# Reviewing a helical minibinder against a Streptomyces DsbA family protein

The surface covered by the binder, on a DsbA family protein from Streptomyces, had two neighboring parts. One was a lysine-rich loop leading into a helix that carried a tyrosine. The other was a helical face with a pair of leucines followed by an aspartate, a glutamine and an arginine.

Target sequence: MSDSSPARVVLDVWCELQCTDCRAALTDLRALRERYGDRLEQRLRHFPLAKHKHAYAAAQAAEEAAEQGRGWEYAEALLVRAEDLAARGEPVLLEVARELGLDAEEFDTALIDGRHLLAVDADQAEGRAIGVTGTPTYVIGDERLDGGKSQAGLRERIQEIADRLLASAGDA

Starting binder, 76 residues: MSKKKRKKLSPKELFKAIEEDVKDIMDQFYADVEFILEDAKDDDDDVDPEDIIDRILQVAEIQAMKLKVRLEEYLQ

A model of the two together, with the target as the first chain:
């Protein structure tokens, strides 16, 4: 019998790193981390939007940051700077990497050789397959929650589902 | 160079997989370019032709790299 980790719940967040609605979601995501700690794993799932020029580059950069151990920290830093990213593009990606103490030269190499591109594409394809049409979109348990225009009530709904799932996992 | 063996596709499965990959990539490329051009029409007072061309070239590079990586996986 495999018993590898404490019981935990996964929250998938389909996100696009130029998206200001995803930036608006950060308040809720941080509150959820504080509330649940390790019991709720937040996964960044990429959903680059065609209307944003730097969406694919930003997603690939976030995957490189994740490989270096700082994926969410990097993604959040980009979201805070979404307008700067939109205006200046790839220089912002490297600036954020340096600010976080990451290997910025490896970021440039990763973007040039496209090493993360298929992972980004796979996230986007999976998102489309489960009905994601915009960002942010949350998936927890069997529910998909659309946060694209408003975050109102979504944190409470996520908490409700997480609490139910954690209670069930605790019985196992 | 170390190459790992991967699941072997039958010829029919390989043809189907390549056809689907190419179709998906071309459909996405067309949709992205269409969106870029429609977005530019909405901003007609601030249109920068170099920016539009640069956005299209970036999309083309992304789609070409996707195709390259996917096709190379079939050679492994």
């Amino acid at each position: 019998m495999s018993d590898s980790s404490p019981a935990r719940v996964v929250l998938d967040v389909w996100c696009e790193l130029q998206c200001t609605d995803c930036r608006a979601a950060l308040t809720d995501l941080r509150a959820l981390r504080e509330r649940y700690g390790d019991r709720l794993e937040q996964r960044l799932r990429h959903f680059p939007l065609a209307k944003h020029k730097h969406a694919y580059a930003a997603a690939q950069a976030a995957e490189e940051a994740a490989e270096q151990g700082r994926g969410w920290e990097y993604a959040e830093a980009l979201l805070v700077r979404a307008e700067d990213l939109a205006a200046r593009g790839e220089p912002v990606l490297l600036e954020v990497a340096r600010e976080l103490g990451l290997d910025a030269e490896e970021f440039d190499t990763a973007l040039i050789d496209g090493r993360h591109l298929l992972a980004v594409d796979a996230d986007q394809a999976e998102g489309r397959a489960i009905g994601v049409t915009g960002t942010p979109t949350y998936v927890i348990g069997d529910e998909r929650l659309d946060g694209g225009k408003s975050q109102a009530g979504l944190r409470e709904r996520i908490q409700e589902i997480a609490d139910r799932l954690l209670a069930s996992a605790g019985d196992a | 160079m170390s190459k790992k063996k991967r699941k072997k596709l039958s010829p029919k499965e390989l043809f189907k997989a390549i056809e689907e990959d190419v179709k998906d990539i071309m459909d996405q490329f067309y949709a992205d370019v269409e969106f870029i051009l429609e977005d530019a029409k909405d901003d007609d007072d601030d249109v920068d032709p170099e920016d539009i061309i640069d956005r299209i070239l970036q999309v083309a590079e992304i789609q070409a790299m996707k195709l390259k990586v996917r096709l190379e996986e079939y050679l492994q």

Every structure and outcome here came from a prediction model, and none from an experiment. Each variant was made from the current lead, the best design up to that point, and compared with it.

## The first helix and the target loop

The first variant changed phenylalanine 35 to methionine, in the binder's first helix. The model could not place the starting design reliably, so the phenylalanine had no contacts to assign. The replacement came out ahead in the prediction and became the current lead. Met35 lay against Leu49, Ala50 and Lys51 of the target, suggesting that a flexible, unbranched side chain followed this loop better than a rigid ring.

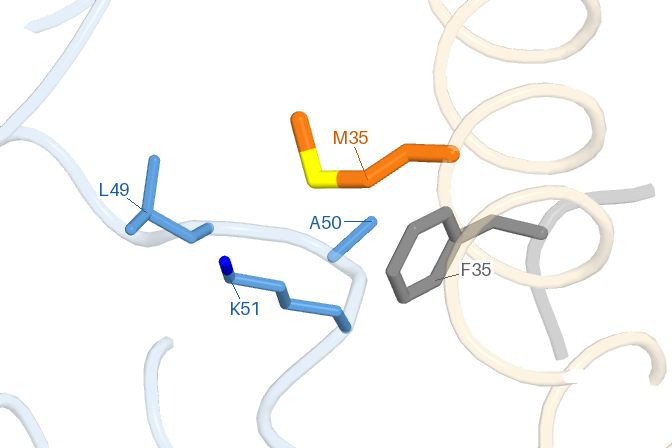
Phenylalanine 35 to methionine beside target Leu49, Ala50 and Lys51, with the old side chain gray, the new one orange and target residues blue. Only one of the repeated predictions is pictured each time, with dashes for its possible hydrogen bonds; the text follows the consensus of the predictions, so the two can differ.

## The second helix and the target's helical face

Glutamine 63 to arginine altered a second-helix residue that had only grazed the target's Tyr56. The calculation strongly disfavored it, and the lead was unchanged. The binder no longer had a dependable placement, which left no contacts to explain the result.

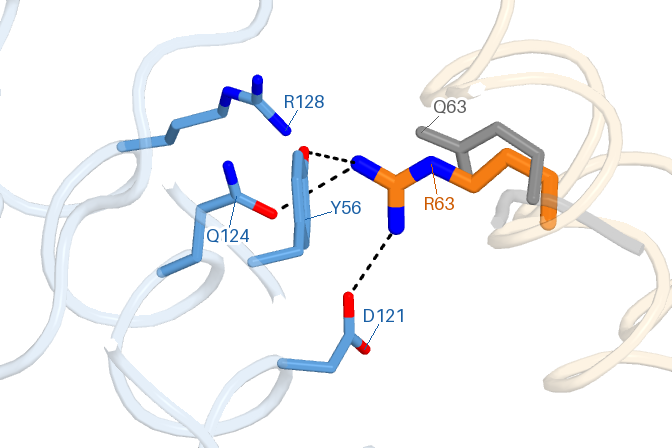
Glutamine 63 to arginine, with target Tyr56, Asp121, Gln124 and Arg128.

Further along that helix came lysine 66 to isoleucine. The lysine had formed a salt bridge with target Asp121, hydrogen-bonded to Tyr56 and Gln124, and leaned on Leu117. Its replacement was predicted to be beneficial and was carried forward. Ile66 rested against target Leu117 and Asp121, while binder Gln28 gained a hydrogen bond to target Arg128 and binder Gln63 gained one to Tyr56. A compact hydrophobic residue probably suited the leucine, and spared the cost of stripping water from a charge.

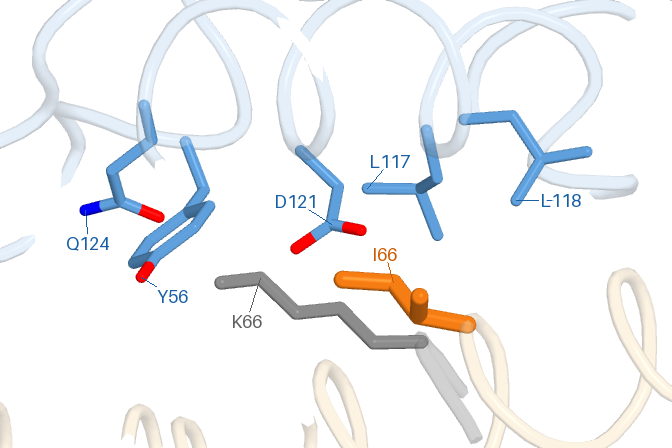
Lysine 66 to isoleucine, with target Tyr56, Leu117, Leu118, Asp121 and Gln124.

## The margins and the N-terminal loop

The next variant combined lysine 3 to histidine, alanine 31 to phenylalanine and glutamate 73 to glutamine. Lys3, in the binder's N-terminal loop, had made no lasting contact. Ala31 in the first helix had brushed target Arg128, and Glu73 in the second had brushed Leu118. The set was predicted to be neutral and was not kept. Gln73 settled against target Leu118, but neither His3 nor Phe31 engaged the target, so the interface had apparently changed little.

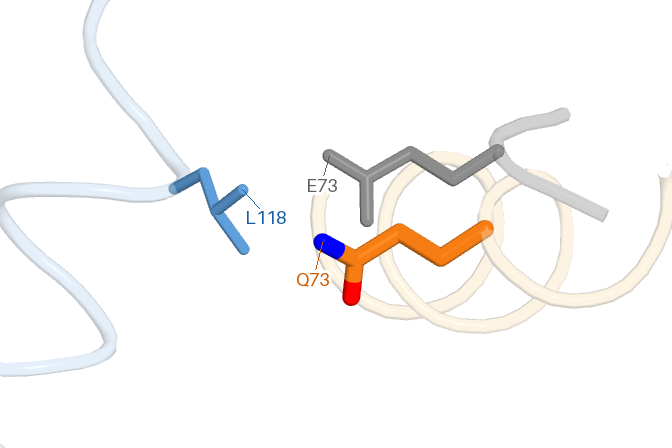
Glutamate 73 to glutamine, with target Leu118.

Lysine 3 to leucine then changed the same unengaged loop position alone. It came out level with the lead, which stayed in place. The leucine also failed to engage the target, consistent with a position outside the interface.

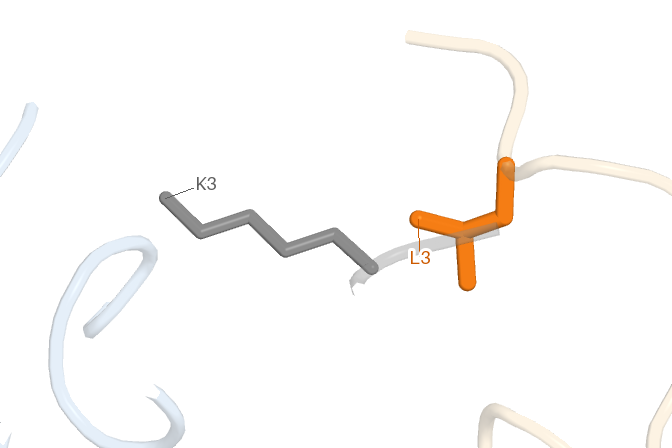
Lysine 3 to leucine, with the old binder laid onto the new pose and no target residue near enough to draw.

## The first helix beside target Ala50

Methionine 35 to isoleucine replaced the side chain that spanned target Leu49, Ala50 and Lys51. This variant came out behind in the prediction and was dropped. Ile35 reached only Ala50. Binder Gln58 picked up target Lys53, but binder Gln28 left target Gln124, and binder Asp32 lost its hydrogen bond to target Tyr56. With both a ring and a short branched chain trailing methionine, reach and flexibility seemed to matter more here than hydrophobicity alone.

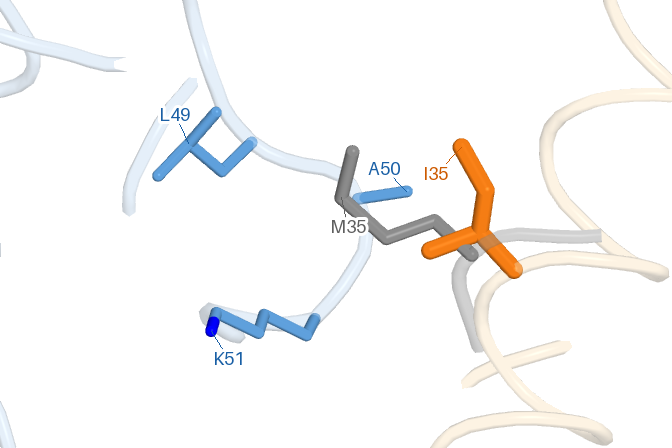
Methionine 35 to isoleucine, with target Leu49, Ala50 and Lys51.

One turn earlier, aspartate 32 to phenylalanine changed a residue that had touched target Ala50 and hydrogen-bonded to Tyr56. It was predicted to be severely deleterious and was discarded. The ring met target Ala50, Tyr56 and Gln124, and binder Gln28 traded Gln124 for a hydrogen bond to target Asp121. Binder Met35, however, lost Leu49 and Lys51. The bulky ring could not replace the hydrogen bond and probably pushed the helix off the loop.

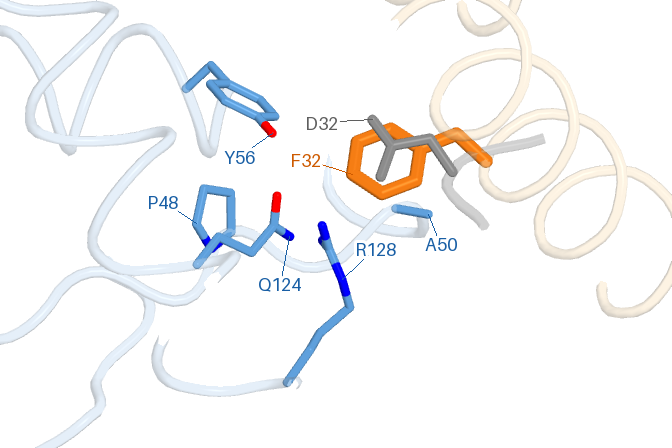
Aspartate 32 to phenylalanine, with target Pro48, Ala50, Tyr56, Gln124 and Arg128.

## Charged residues along the interface

Lysine 3 to arginine, arginine 55 to histidine and arginine 70 to lysine were made together. Lys3 had been away from the interface. In the second helix, Arg55 had hydrogen-bonded to the backbone of target Lys51, and Arg70 had formed a salt bridge with Asp121. The calculation favored the combination, and all three entered the current lead.

His55 hydrogen-bonded to the backbone of target Ala50 and nestled against Lys51 and Lys53. Lys70 kept the salt bridge and added contact with Leu118, while Arg3 stayed clear. Less positive charge beside the loop's lysines may have helped, as may the slimmer side chain at 70, but neither replacement was isolated.

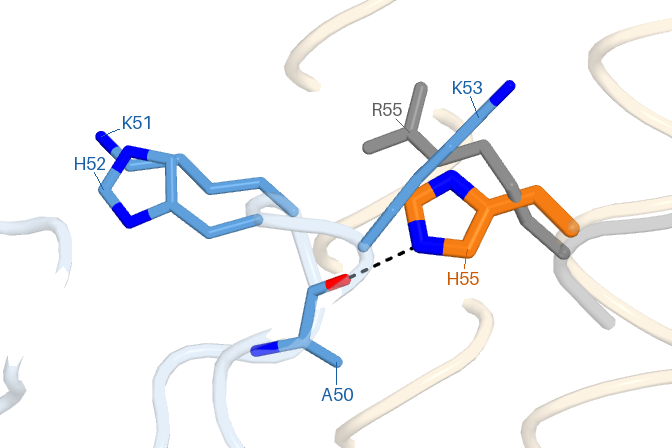
Arginine 55 to histidine, with target Ala50, Lys51, His52 and Lys53.

The following variant carried alanine 31 to glycine, aspartate 39 to proline and glutamine 58 to arginine. In the first helix, Ala31 had no regular partner and Asp39 had lain against target Lys51. In the second, Gln58 had hydrogen-bonded to the backbone of target Lys53. The variant came out far behind and was set aside. Gly31 and Pro39 made no persistent contact, and Arg58 brought its positive charge close to Lys53. Binder Asp54 gained a salt bridge to that lysine, but binder Gln28 and Asp32 lost target Gln124 and Tyr56. Charge repulsion was a plausible cause, as was helix weakening by glycine and proline.

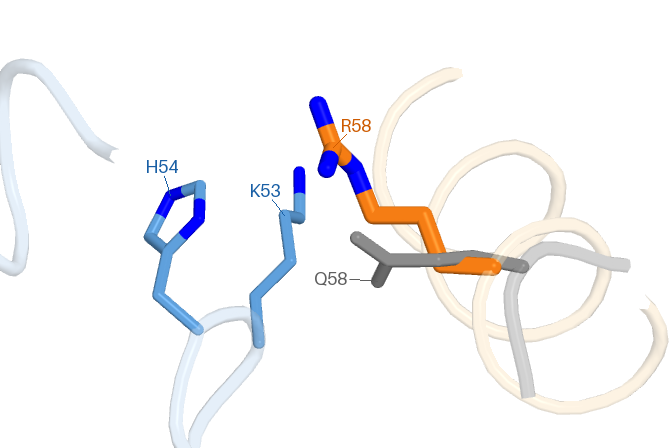
Glutamine 58 to arginine, with target Lys53 and His54.

Glutamine 58 to arginine was next joined by isoleucine 66 to tyrosine and lysine 70 to arginine. Gln58 had held the target's Lys53 backbone, Ile66 had covered Leu117 and Asp121, and Lys70 had bridged to Asp121 beside Leu118. This set was predicted to be very harmful, so the lead stood. Arg58 lay against target Lys53 and His54, Tyr66 kept the isoleucine's partners, and Arg70 lost the salt bridge and only skimmed Leu118. Despite new contacts elsewhere, the binder's links from Gln28 to Gln124 and Asp32 to Tyr56 disappeared again. The larger side chains may have shifted the binder, though no single one could be blamed.

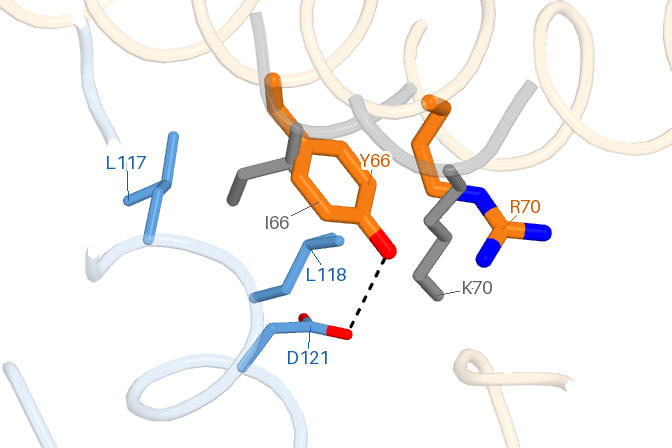
Isoleucine 66 to tyrosine and lysine 70 to arginine, with target Leu117, Leu118 and Asp121.

Another second-helix variant comprised aspartate 51 to glutamate, histidine 55 to asparagine and lysine 70 to arginine. Binder Asp51 had formed a salt bridge with target Lys53, His55 had bonded to Ala50 between Lys51 and Lys53, and Lys70 had engaged Leu118 and Asp121. The calculation disfavored the set, and it went no further. Glu51 lost the salt bridge. Asn55 and Arg70 kept their polar bonds but gave up the surrounding packing, which suggested that those bonds alone were not enough.

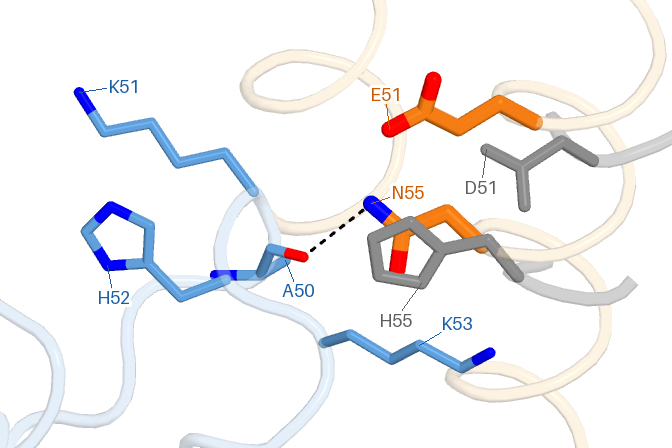
Histidine 55 to asparagine and aspartate 51 to glutamate, with target Ala50, Lys51, His52 and Lys53.

## Around target Tyr56 and the leucine pair

Glutamine 63 to arginine returned in the current lead, where the glutamine now hydrogen-bonded to target Tyr56. It was predicted to be deleterious, less severely than before, and was not adopted. Arg63 hydrogen-bonded to target Tyr56 and Gln124 and formed a salt bridge with Asp121, but sat near the like-charged Arg128. Binder Asp32 lost Tyr56, and binder Gln28 lost Gln124 while coming to rest against Arg128. Repulsion and crowding could account for both results with arginine here.

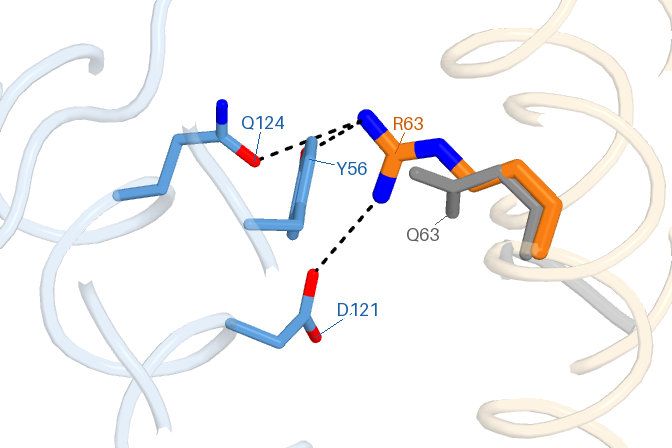
Glutamine 63 to arginine, with target Tyr56, Asp121 and Gln124.

Isoleucine 36 to leucine reshaped a first-helix residue that had rested on target Ala50. The replacement was predicted to be harmful and was left out. Leu36 touched target Lys51 instead, and binder Gln28 and Asp32 once more lost Gln124 and Tyr56. Moving the branch point probably spoiled the fit over the small alanine.

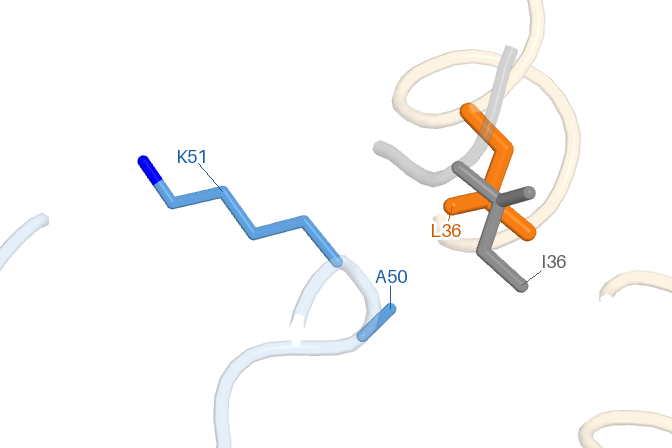
Isoleucine 36 to leucine, with target Ala50 and Lys51.

Valine 69 to leucine lengthened a second-helix side chain that had touched target Leu118. It was predicted to be helpful and became the current lead. Leu69 reached both Leu117 and Leu118 of the target, presumably burying more of their hydrophobic surface.

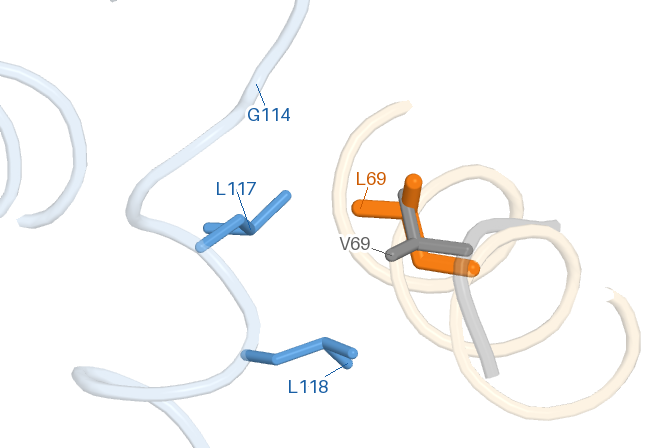
Valine 69 to leucine, with target Gly114, Leu117 and Leu118.

Isoleucine 62 to alanine shortened a second-helix residue that had lain against target Tyr56. It came out behind, and the isoleucine stayed. Ala62 still touched the tyrosine, and the second helix gained contacts with target His52 and Lys53. Yet binder Gln28 lost Gln124, Asp32 lost its bond to Tyr56, and Met35 lost Leu49. The isoleucine's bulk had probably helped position both helices.

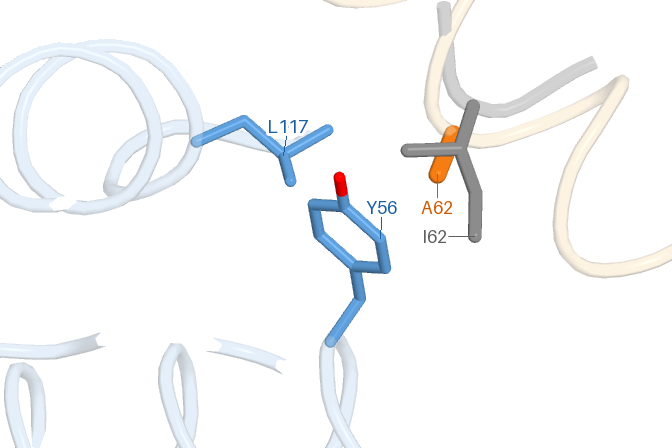
Isoleucine 62 to alanine, with target Tyr56 and Leu117.

## The edge of the target loop

Aspartate 39 to alanine trimmed the first-helix residue that had leaned on target Lys51. The replacement was predicted to be harmless but brought no gain, so the lead was retained. Ala39 only brushed the lysine, implying that the aspartate's contact had contributed little.

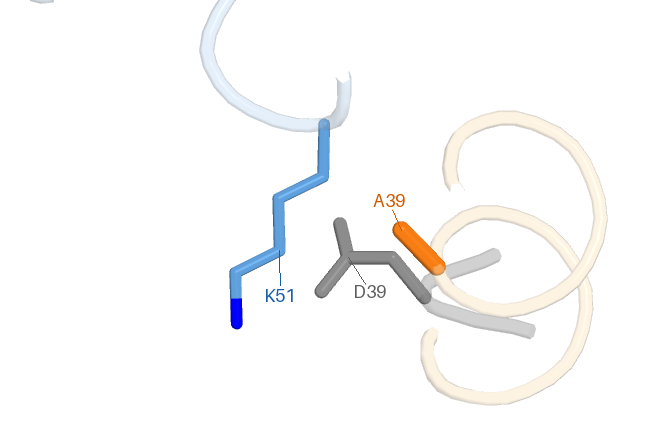
Aspartate 39 to alanine, with target Lys51.

## What the target wanted from a binder

The best design was the one that introduced Leu69, and it also carried Arg3, Met35, His55, Ile66 and Lys70. It came out far ahead of the start in the prediction, with a confidently modelled interface.

Final sequence: MSRKKRKKLSPKELFKAIEEDVKDIMDQFYADVEMILEDAKDDDDDVDPEDIIDHILQVAEIQAMILKLKLEEYLQ

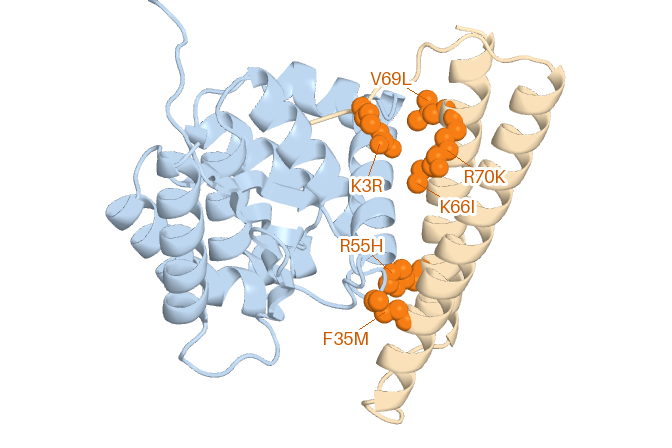
The whole final complex, with the target pale blue, the binder pale orange and side chains that differ from the start as orange spheres.

At the target's Leu49 to Lys51 loop, the predictions favored flexible methionine at binder position 35 and isoleucine at 36. On the target's Leu117 and Leu118 they favored aliphatic side chains, isoleucine at 66 and leucine at 69, alongside binder Met65. Target Tyr56 was best served by hydrophobic bulk at 62 and hydrogen bonds from binder Asp32 and Gln63. The binder's links from Asp32 to Tyr56 and Gln28 to Gln124 vanished in most disfavored variants, making them useful signs of good seating.

Histidine at 55 and lysine at 70 were favored, though only in combination, while positions 3 and 39 tolerated some change. The predictions argued against rings at 32 and 35, a small residue at 62 and arginine at 63, even where such a residue made new contacts. Less certainly, because they appeared only in combined variants, they discouraged arginine beside target Lys53 and glycine or proline within the first helix.